Client: A lone tryptophan sits beside a site rich in isoleucine and valine on my target, a bacterial TonB C-terminal domain-containing protein.

Target sequence: MNRIIAFLFLMTFCSCDFIEKKKVYSNDILEEELQAFNWNDVDEYPTFESCDTSLDNANKKVCFENTLRQILNENLAKYKIIVSEEIHDTIQLKITIDSKGVFVINDIVSHEVTQEEIPQLDSLLRKSLDALPKIYPAIKRSQQVKIQFSLPVIIIIN

Starting minibinder: QKYEGLKLFLAESPKNGTPYAFLRPKNMSKEELKKIYKSFKNEDIKEAFKEMLKKYYGIFEDE

Modelled complex:
């Protein structure tokens, strides 16, 4: 009699631990996967490791943009292109910087003419941004958060 | 036409701070750049492009 009651108590304790772990896991994953902030919604912008972490937000943004610009310019300046038509397009770079500072190009959206005239452009942009220096992620309410944004790149070739 | 390379320029709209990136051949003349400036219909992009011209080419410095 007492052994059966003790066995039932042990089963109950295991169930409570399982339920508690399941709730924590579900909530944590849902919050992280669903919450992507816009660039302007965070308390602290992402920063490259080379940027001074004591900078205020305005100067952190400037340092990030300048560092990104330097990396892009160094790589893009190397490539010669030949086009048969004028190109006037707005390329949308859809970017995610996750809560660990991982930089990802989700998509590059461009006109068909741009893709046909410069077929290597997608790979050039991706390659230029593939081996970035370390990025400290954005901060919201003292937490490392994911941000998503679109950067328009206006291409003009006459 | 054959171009020596592309150059990416970042500028912000002075009106609302919207960031724009301009990808273009690095060997464009000032006259070609002014022609492109006049062709923009979107005012935010146009003003951002003007800021790029001021910063990198000295065009419109007195405006």
């Amino acid at each position: 009699m007492n052994r059966i009651i003790a066995f039932l108590f042990l089963m109950t304790f295991c169930s409570c631990d399982f339920i508690e772990k399941k709730k924590v896991y579900s909530n944590d994953i849902l919050e992280e996967e669903l919450q992507a902030f816009n660039w302007n919604d965070v308390d602290e912008y992402p920063t490259f490791e080379s940027c001074d972490t004591s900078l205020d937000n305005a100067n952190k943004k400037v340092c990030f943009e300048n560092t990104l610009r330097q990396i892009l310019n160094e790589n893009l300046a190397k490539y010669k292109i030949i086009v048969s038509e004028e190109i006037h397009d707005t390329i949308q770079l859809k970017i995610t910087i996750d809560s660990k500072g991982v930089f990802v190009i989700n998509d590059i959206v461009s006109h068909e003419v741009t893709q046909e005239e410069i077929p290597q452009l997608d790979s050039l942009l991706r390659k230029s941004l593939d081996a970035l220096p370390k990025i400290y992620p954005a901060i919201k309410r003292s937490q490392q958060v994911k941000i998503q944004f679109s950067l328009p790149v206006i291409i003009i070739i006459n | 036409q054959k171009y020596e390379g592309l150059k990416l320029f970042l500028a912000e709209s002075p009106k609302n701070g919207t960031p724009y990136a301009f990808l273009r051949p690095k060997n464009m003349s000032k006259e070609e750049l002014k022609k492109i400036y006049k062709s923009f219909k979107n005012e935010d992009i146009k003003e951002a492009f003007k800021e790029m011209l001021k910063k990198y080419y000295g065009i419109f410095e007195d405006e």

How do they fit together?

Consultant: Every structure and binding outcome here comes from a predictive model, with nothing measured. The binder's first strand pairs with target Ile81 and Val83, and its third with target Ile154 and Ile156. Its second runs along the target helix bearing Arg69, Leu72 and Asn73. Each design is built on the best so far, which I call the reference.

Client: What happens with Y3W, E4Y, L6Y and I36N in the binder?

Consultant: Predicted affinity decreases. In the reference, binder Tyr3, Leu6 and Ile36 rest against target Ile157, Ile81 and Ile156, respectively. Larger rings may crowd these contacts, and asparagine is a poor partner for isoleucine, but the variant has no reliable placement to confirm either idea.

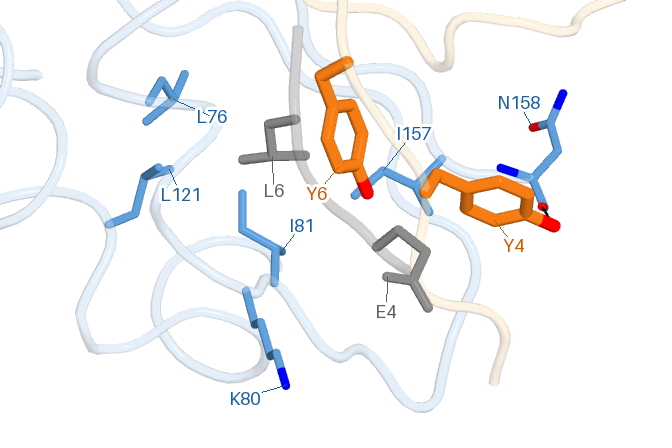
L6Y and E4Y, with old side chains in gray, new ones in orange, and target residues including Lys80, Ile81 and Ile157 in blue. The close-ups each come from a single predicted structure, whose polar contacts are dashed; the text follows the consensus of the predictions, so the two can differ.

Client: And Q1V, L8Y, A21F and L23W?

Consultant: That design is less likely to bind, by the model, and its position is uncertain. Binder Ala21 and Leu23 normally pair with the target strand, their side chains against target Val153, while binder Leu8 touches target Leu72. Three aromatic replacements may be too bulky there.

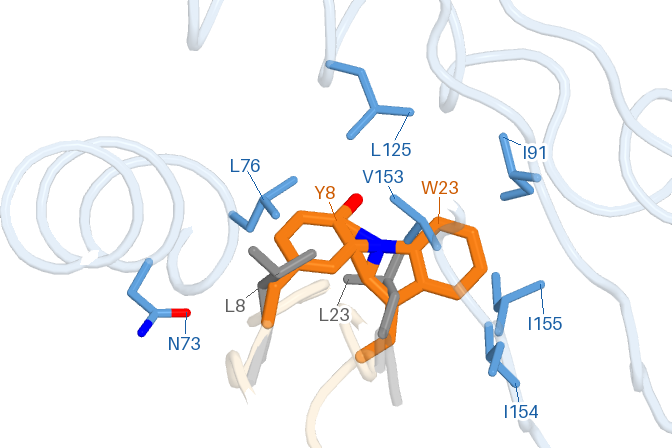
L23W and L8Y overlaid on the reference pose, near target Asn73, Leu76 and Ile155.

Client: How about K7R, L8P, P19I and L23K?

Consultant: The set is computed to be unfavorable, with no dependable complex. The backbone of binder Leu8 hydrogen-bonds to target Asn73, which proline could disrupt. Lysine at binder position 23 would bring a charge beside nonpolar target Val153 and Ile155.

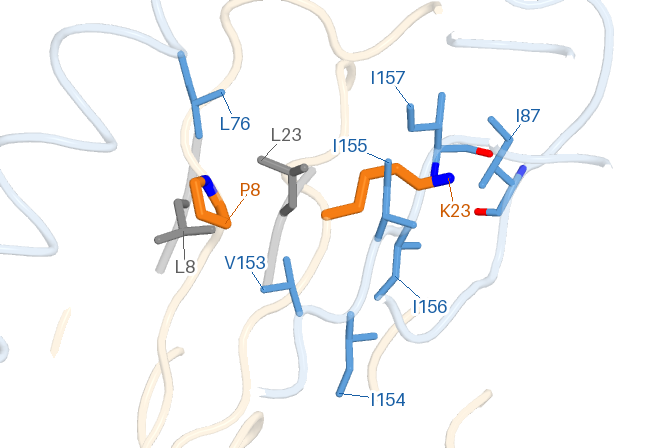
L23K and L8P overlaid on the reference pose, near target Leu76, Val153 and Ile155.

Client: What do L23Q and F49L do?

Consultant: They are predicted to be deleterious. Glutamine makes the greasy contact of binder Leu23 polar, and leucine shrinks binder Phe49, which reaches target Ile156 from the second helix. Either could loosen the packing, though the new contacts are unresolved.

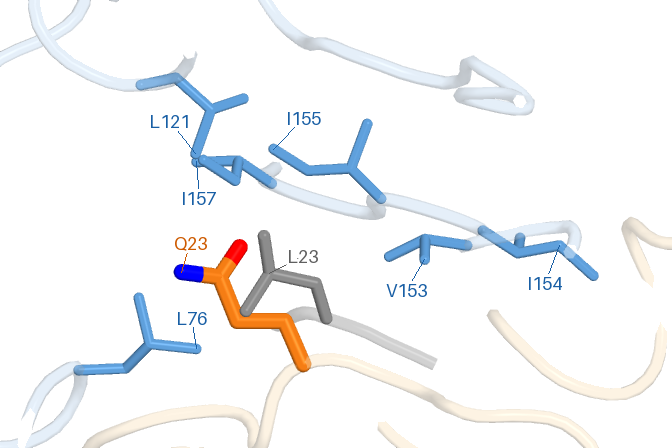
L23Q overlaid on the reference pose, near target Leu76, Val153 and Ile155.

Client: What about L6Y with M28D?

Consultant: Predicted affinity falls, and no clear arrangement emerges. Binder Leu6 lies against target Ile81, while binder Met28 reaches from a loop to target Ile156 and Asn158. Extra bulk at the first site or a carboxylate at the second could be responsible.

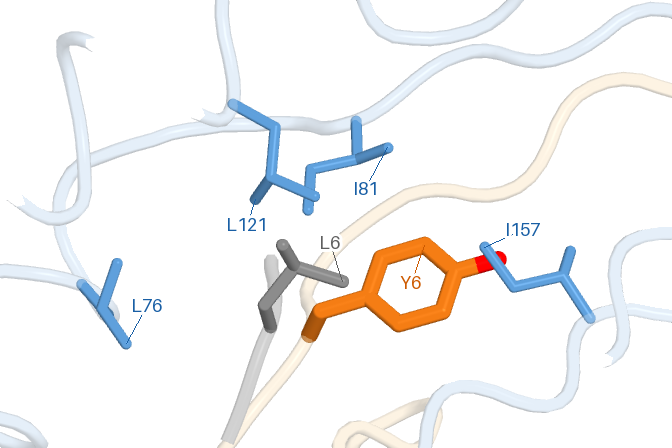
L6Y among target Leu76, Ile81, Leu121 and Ile157.

Client: And P19K alone?

Consultant: By the model, it makes this design less likely to bind. Binder Pro19, in the third strand, has no persistent target contact, and the variant cannot be placed reliably, so the contacts do not explain this.

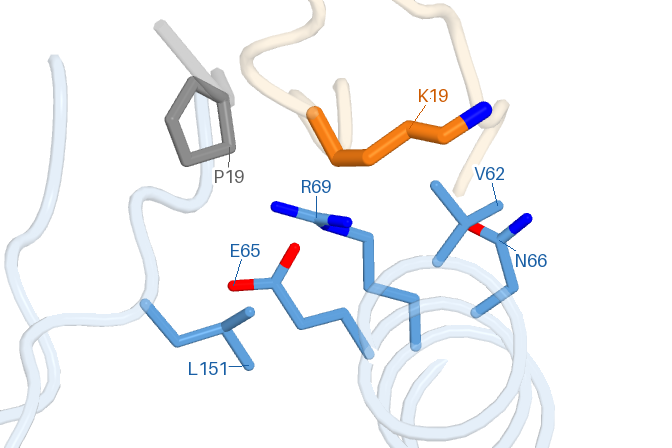
P19K near target Glu65, Arg69 and Leu151.

Client: How do K2L and K7Y fare?

Consultant: Predicted affinity increases, and this becomes the reference. In the first strand, binder Leu2 keeps lysine's contact with target Ile82 and adds target Lys80. In the second, binder Tyr7 settles against target Asn73, which lysine only grazes. Fuller packing or less positive charge may help, but neither substitution is tested alone.

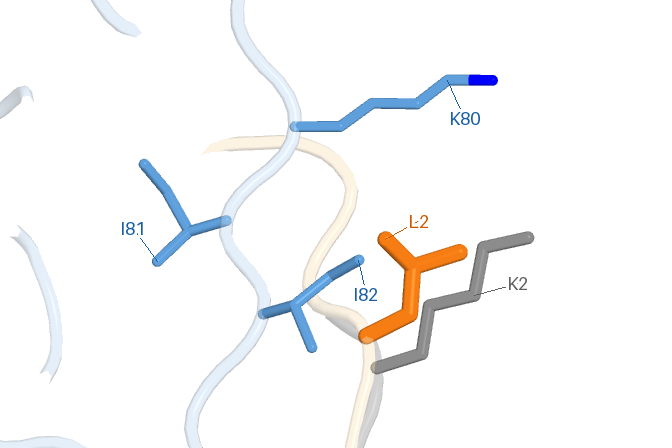
K2L beside target Lys80, Ile81 and Ile82.

Client: What of L2V, L6V, E12N and P25V?

Consultant: Together they are predicted to be strongly deleterious, leaving no trustworthy complex. Binder Glu12 gives up the charge behind its salt bridge to target Lys61. Valines may also fit poorly where binder Leu2 meets target Ile82, and where binder Leu6 and Pro25 meet target Ile157.

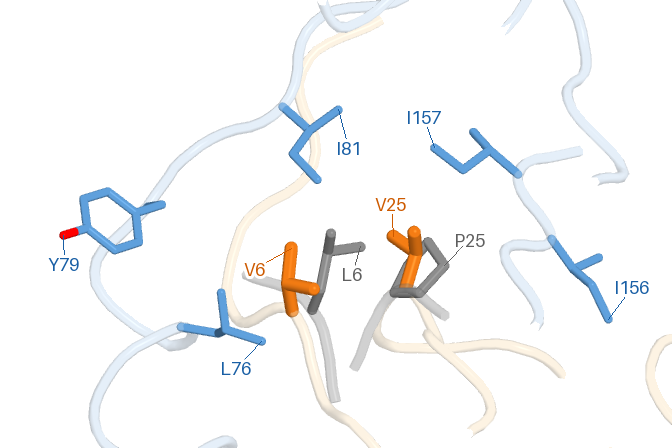
L6V and P25V near target Leu76, Ile81 and Ile157.

Client: And L2E with P14L?

Consultant: Predicted affinity drops sharply. Glutamate may be a poor substitute for binder Leu2 against target Ile82, despite target Lys80 nearby. Binder Pro14 has no lasting contact but could shape its loop. Without a credible placement, the cause stays open.

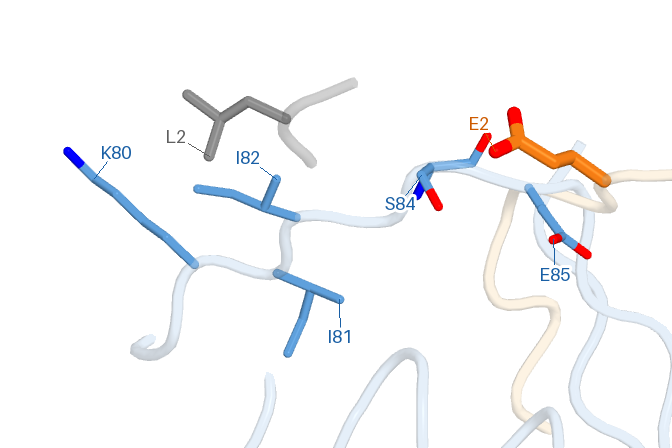
L2E overlaid on the reference pose, near target Lys80, Ile82 and Glu85.

Client: What does F9D do by itself?

Consultant: It is computed to be highly favorable and joins the reference. Binder Phe9, in the second strand, only brushes target Arg69, whereas aspartate forms a salt bridge with it, the likely source of the gain. Elsewhere, binder Gly5 and Leu6 gain backbone hydrogen bonds to target Tyr79 and Ala77, and binder Leu23 trades target Val153 for Leu121.

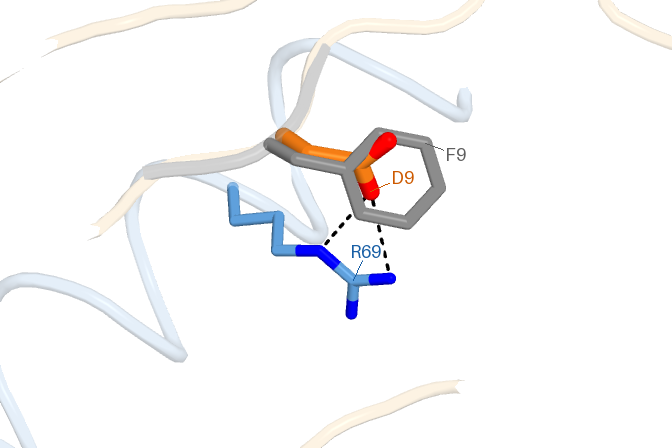
F9D beside target Arg69.

Client: How about Q1N, Y7K, D9N and P19K?

Consultant: The model makes this design much less likely to bind and cannot place it firmly. Binder Tyr7 and Asp9 both engage target Arg69 in the reference. Neutralizing the aspartate and putting lysine nearby plausibly turns attraction into repulsion, although the other substitutions may contribute.

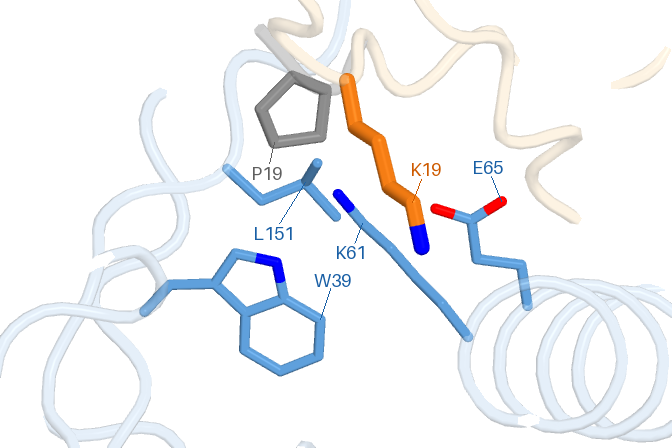
P19K overlaid on the reference pose, near target Trp39, Lys61 and Glu65.

Client: And Y3K, Y7P, L8Y and A21I?

Consultant: They are computed to be very unfavorable, with the new contacts undetermined. Binder Tyr3 loses the ring that covers target Ile81, Val83 and Ile157. Proline may distort the binder's second strand, and isoleucine may overfill the space binder Ala21 occupies against target Leu151 and Val153.

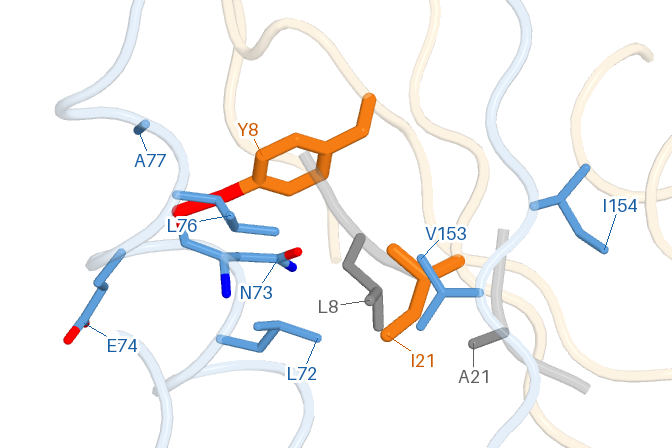
A21I and L8Y near target Leu72, Leu76 and Val153.

Client: What about L8Y on its own?

Consultant: Predicted affinity decreases. Binder Leu8 nestles against target Leu72 and Leu76. Tyrosine keeps the former and the backbone bond to target Asn73, but touches target Arg69 instead of Leu76. Binder Leu23 also loses target Leu121, suggesting that the larger, more polar side chain unsettles neighboring packing.

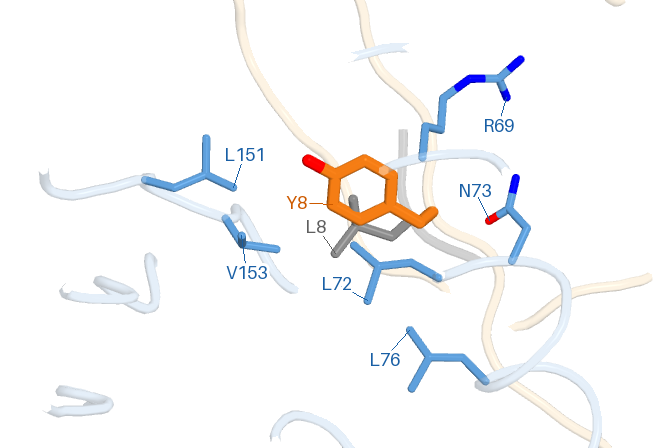
L8Y among target Arg69, Leu72, Asn73 and Leu76.

Client: What comes of L2K, A11S, P19K and R24F?

Consultant: The combination is predicted to be beneficial, and all four enter the reference. Binder Pro19 by now touches target Leu151. Lysine instead lies against target Trp39 and forms a salt bridge with target Glu65, though close to the like charge of target Lys61. Binder Lys2 retains target Ile82, binder position 11 still lacks a stable contact, and binder position 24 still just skims target Ile156.

Binder Lys19 is a tempting explanation, but P19K alone is computed to be unfavorable in the starting design, so any benefit probably depends on the surrounding sequence.

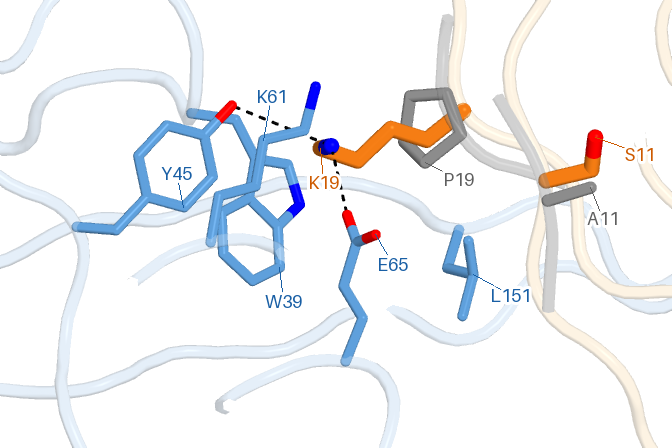
P19K and A11S near target Trp39, Lys61, Glu65 and Leu151.

Client: And G17Y, L23R, F24I and K55Y?

Consultant: Binding becomes far less likely, by the model, with no convincing complex. Binder Leu23 sits among target Leu76, Leu121, Val153 and Ile155, where burying arginine should be costly. The other three positions make little or no contact, so L23R is the main suspect, though it is not isolated.

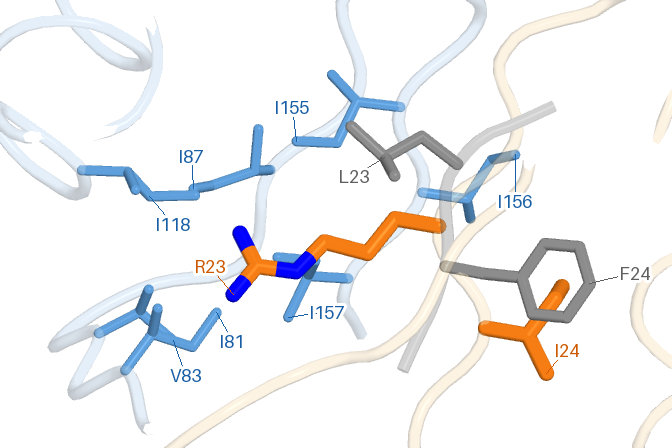
L23R and F24I overlaid on the reference pose, near target Ile155, Ile156 and Ile157.

Client: What does K2Y do?

Consultant: It is predicted to be neutral, so the reference keeps lysine. Tyrosine preserves the contact with target Ile82 and adds target Lys80, but binder Glu4 loses its packing against that same lysine. The changes may cancel.

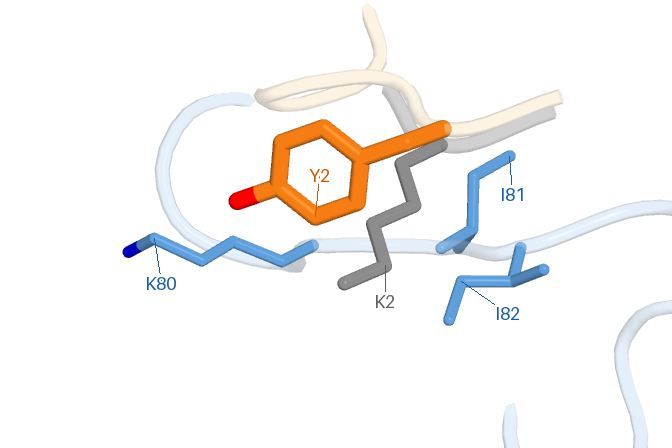
K2Y beside target Lys80, Ile81 and Ile82.

Client: Which design is best overall?

Consultant: The one carrying K7Y, F9D, A11S, P19K and R24F, with binder position 2 back to lysine. Its predicted affinity is far above that of the start, and its interface is modelled with confidence.

Final sequence: QKYEGLYLDLSESPKNGTKYAFLFPKNMSKEELKKIYKSFKNEDIKEAFKEMLKKYYGIFEDE

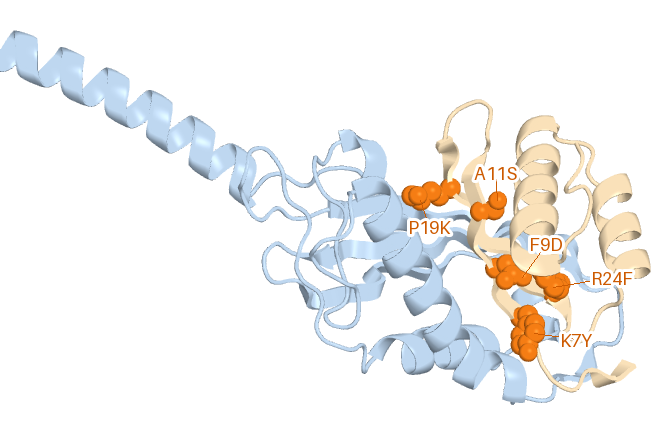
The final complex, with the target pale blue, the binder pale orange, and side chains that differ from the start as orange spheres.

Client: So what does this target want from a binder?

Consultant: The predictions favor backbone pairing with both target strands, supported by closely fitted nonpolar side chains. On the binder, that means an aromatic ring at position 3, leucines at 6, 8 and 23, a small residue at 21, and hydrophobic cover from Phe22, Ile36, Phe40 and Ile45 over target Ile154 and Ile156.

Around that core they favor complementary charges, most clearly binder Asp9 facing target Arg69. Binder Glu12 facing target Lys61, binder Tyr7 against target Asn73, and binder Lys19 by target Trp39 and Glu65 have support only from combined substitutions. Binder position 2 accommodates lysine, leucine or tyrosine.

They disfavor tyrosine at binder position 8. With less certainty, because the substitutions come in groups, they also argue against polar, charged or oversized residues at 23, extra bulk at 6 or 21, proline in the second strand, and losing the acid at 9.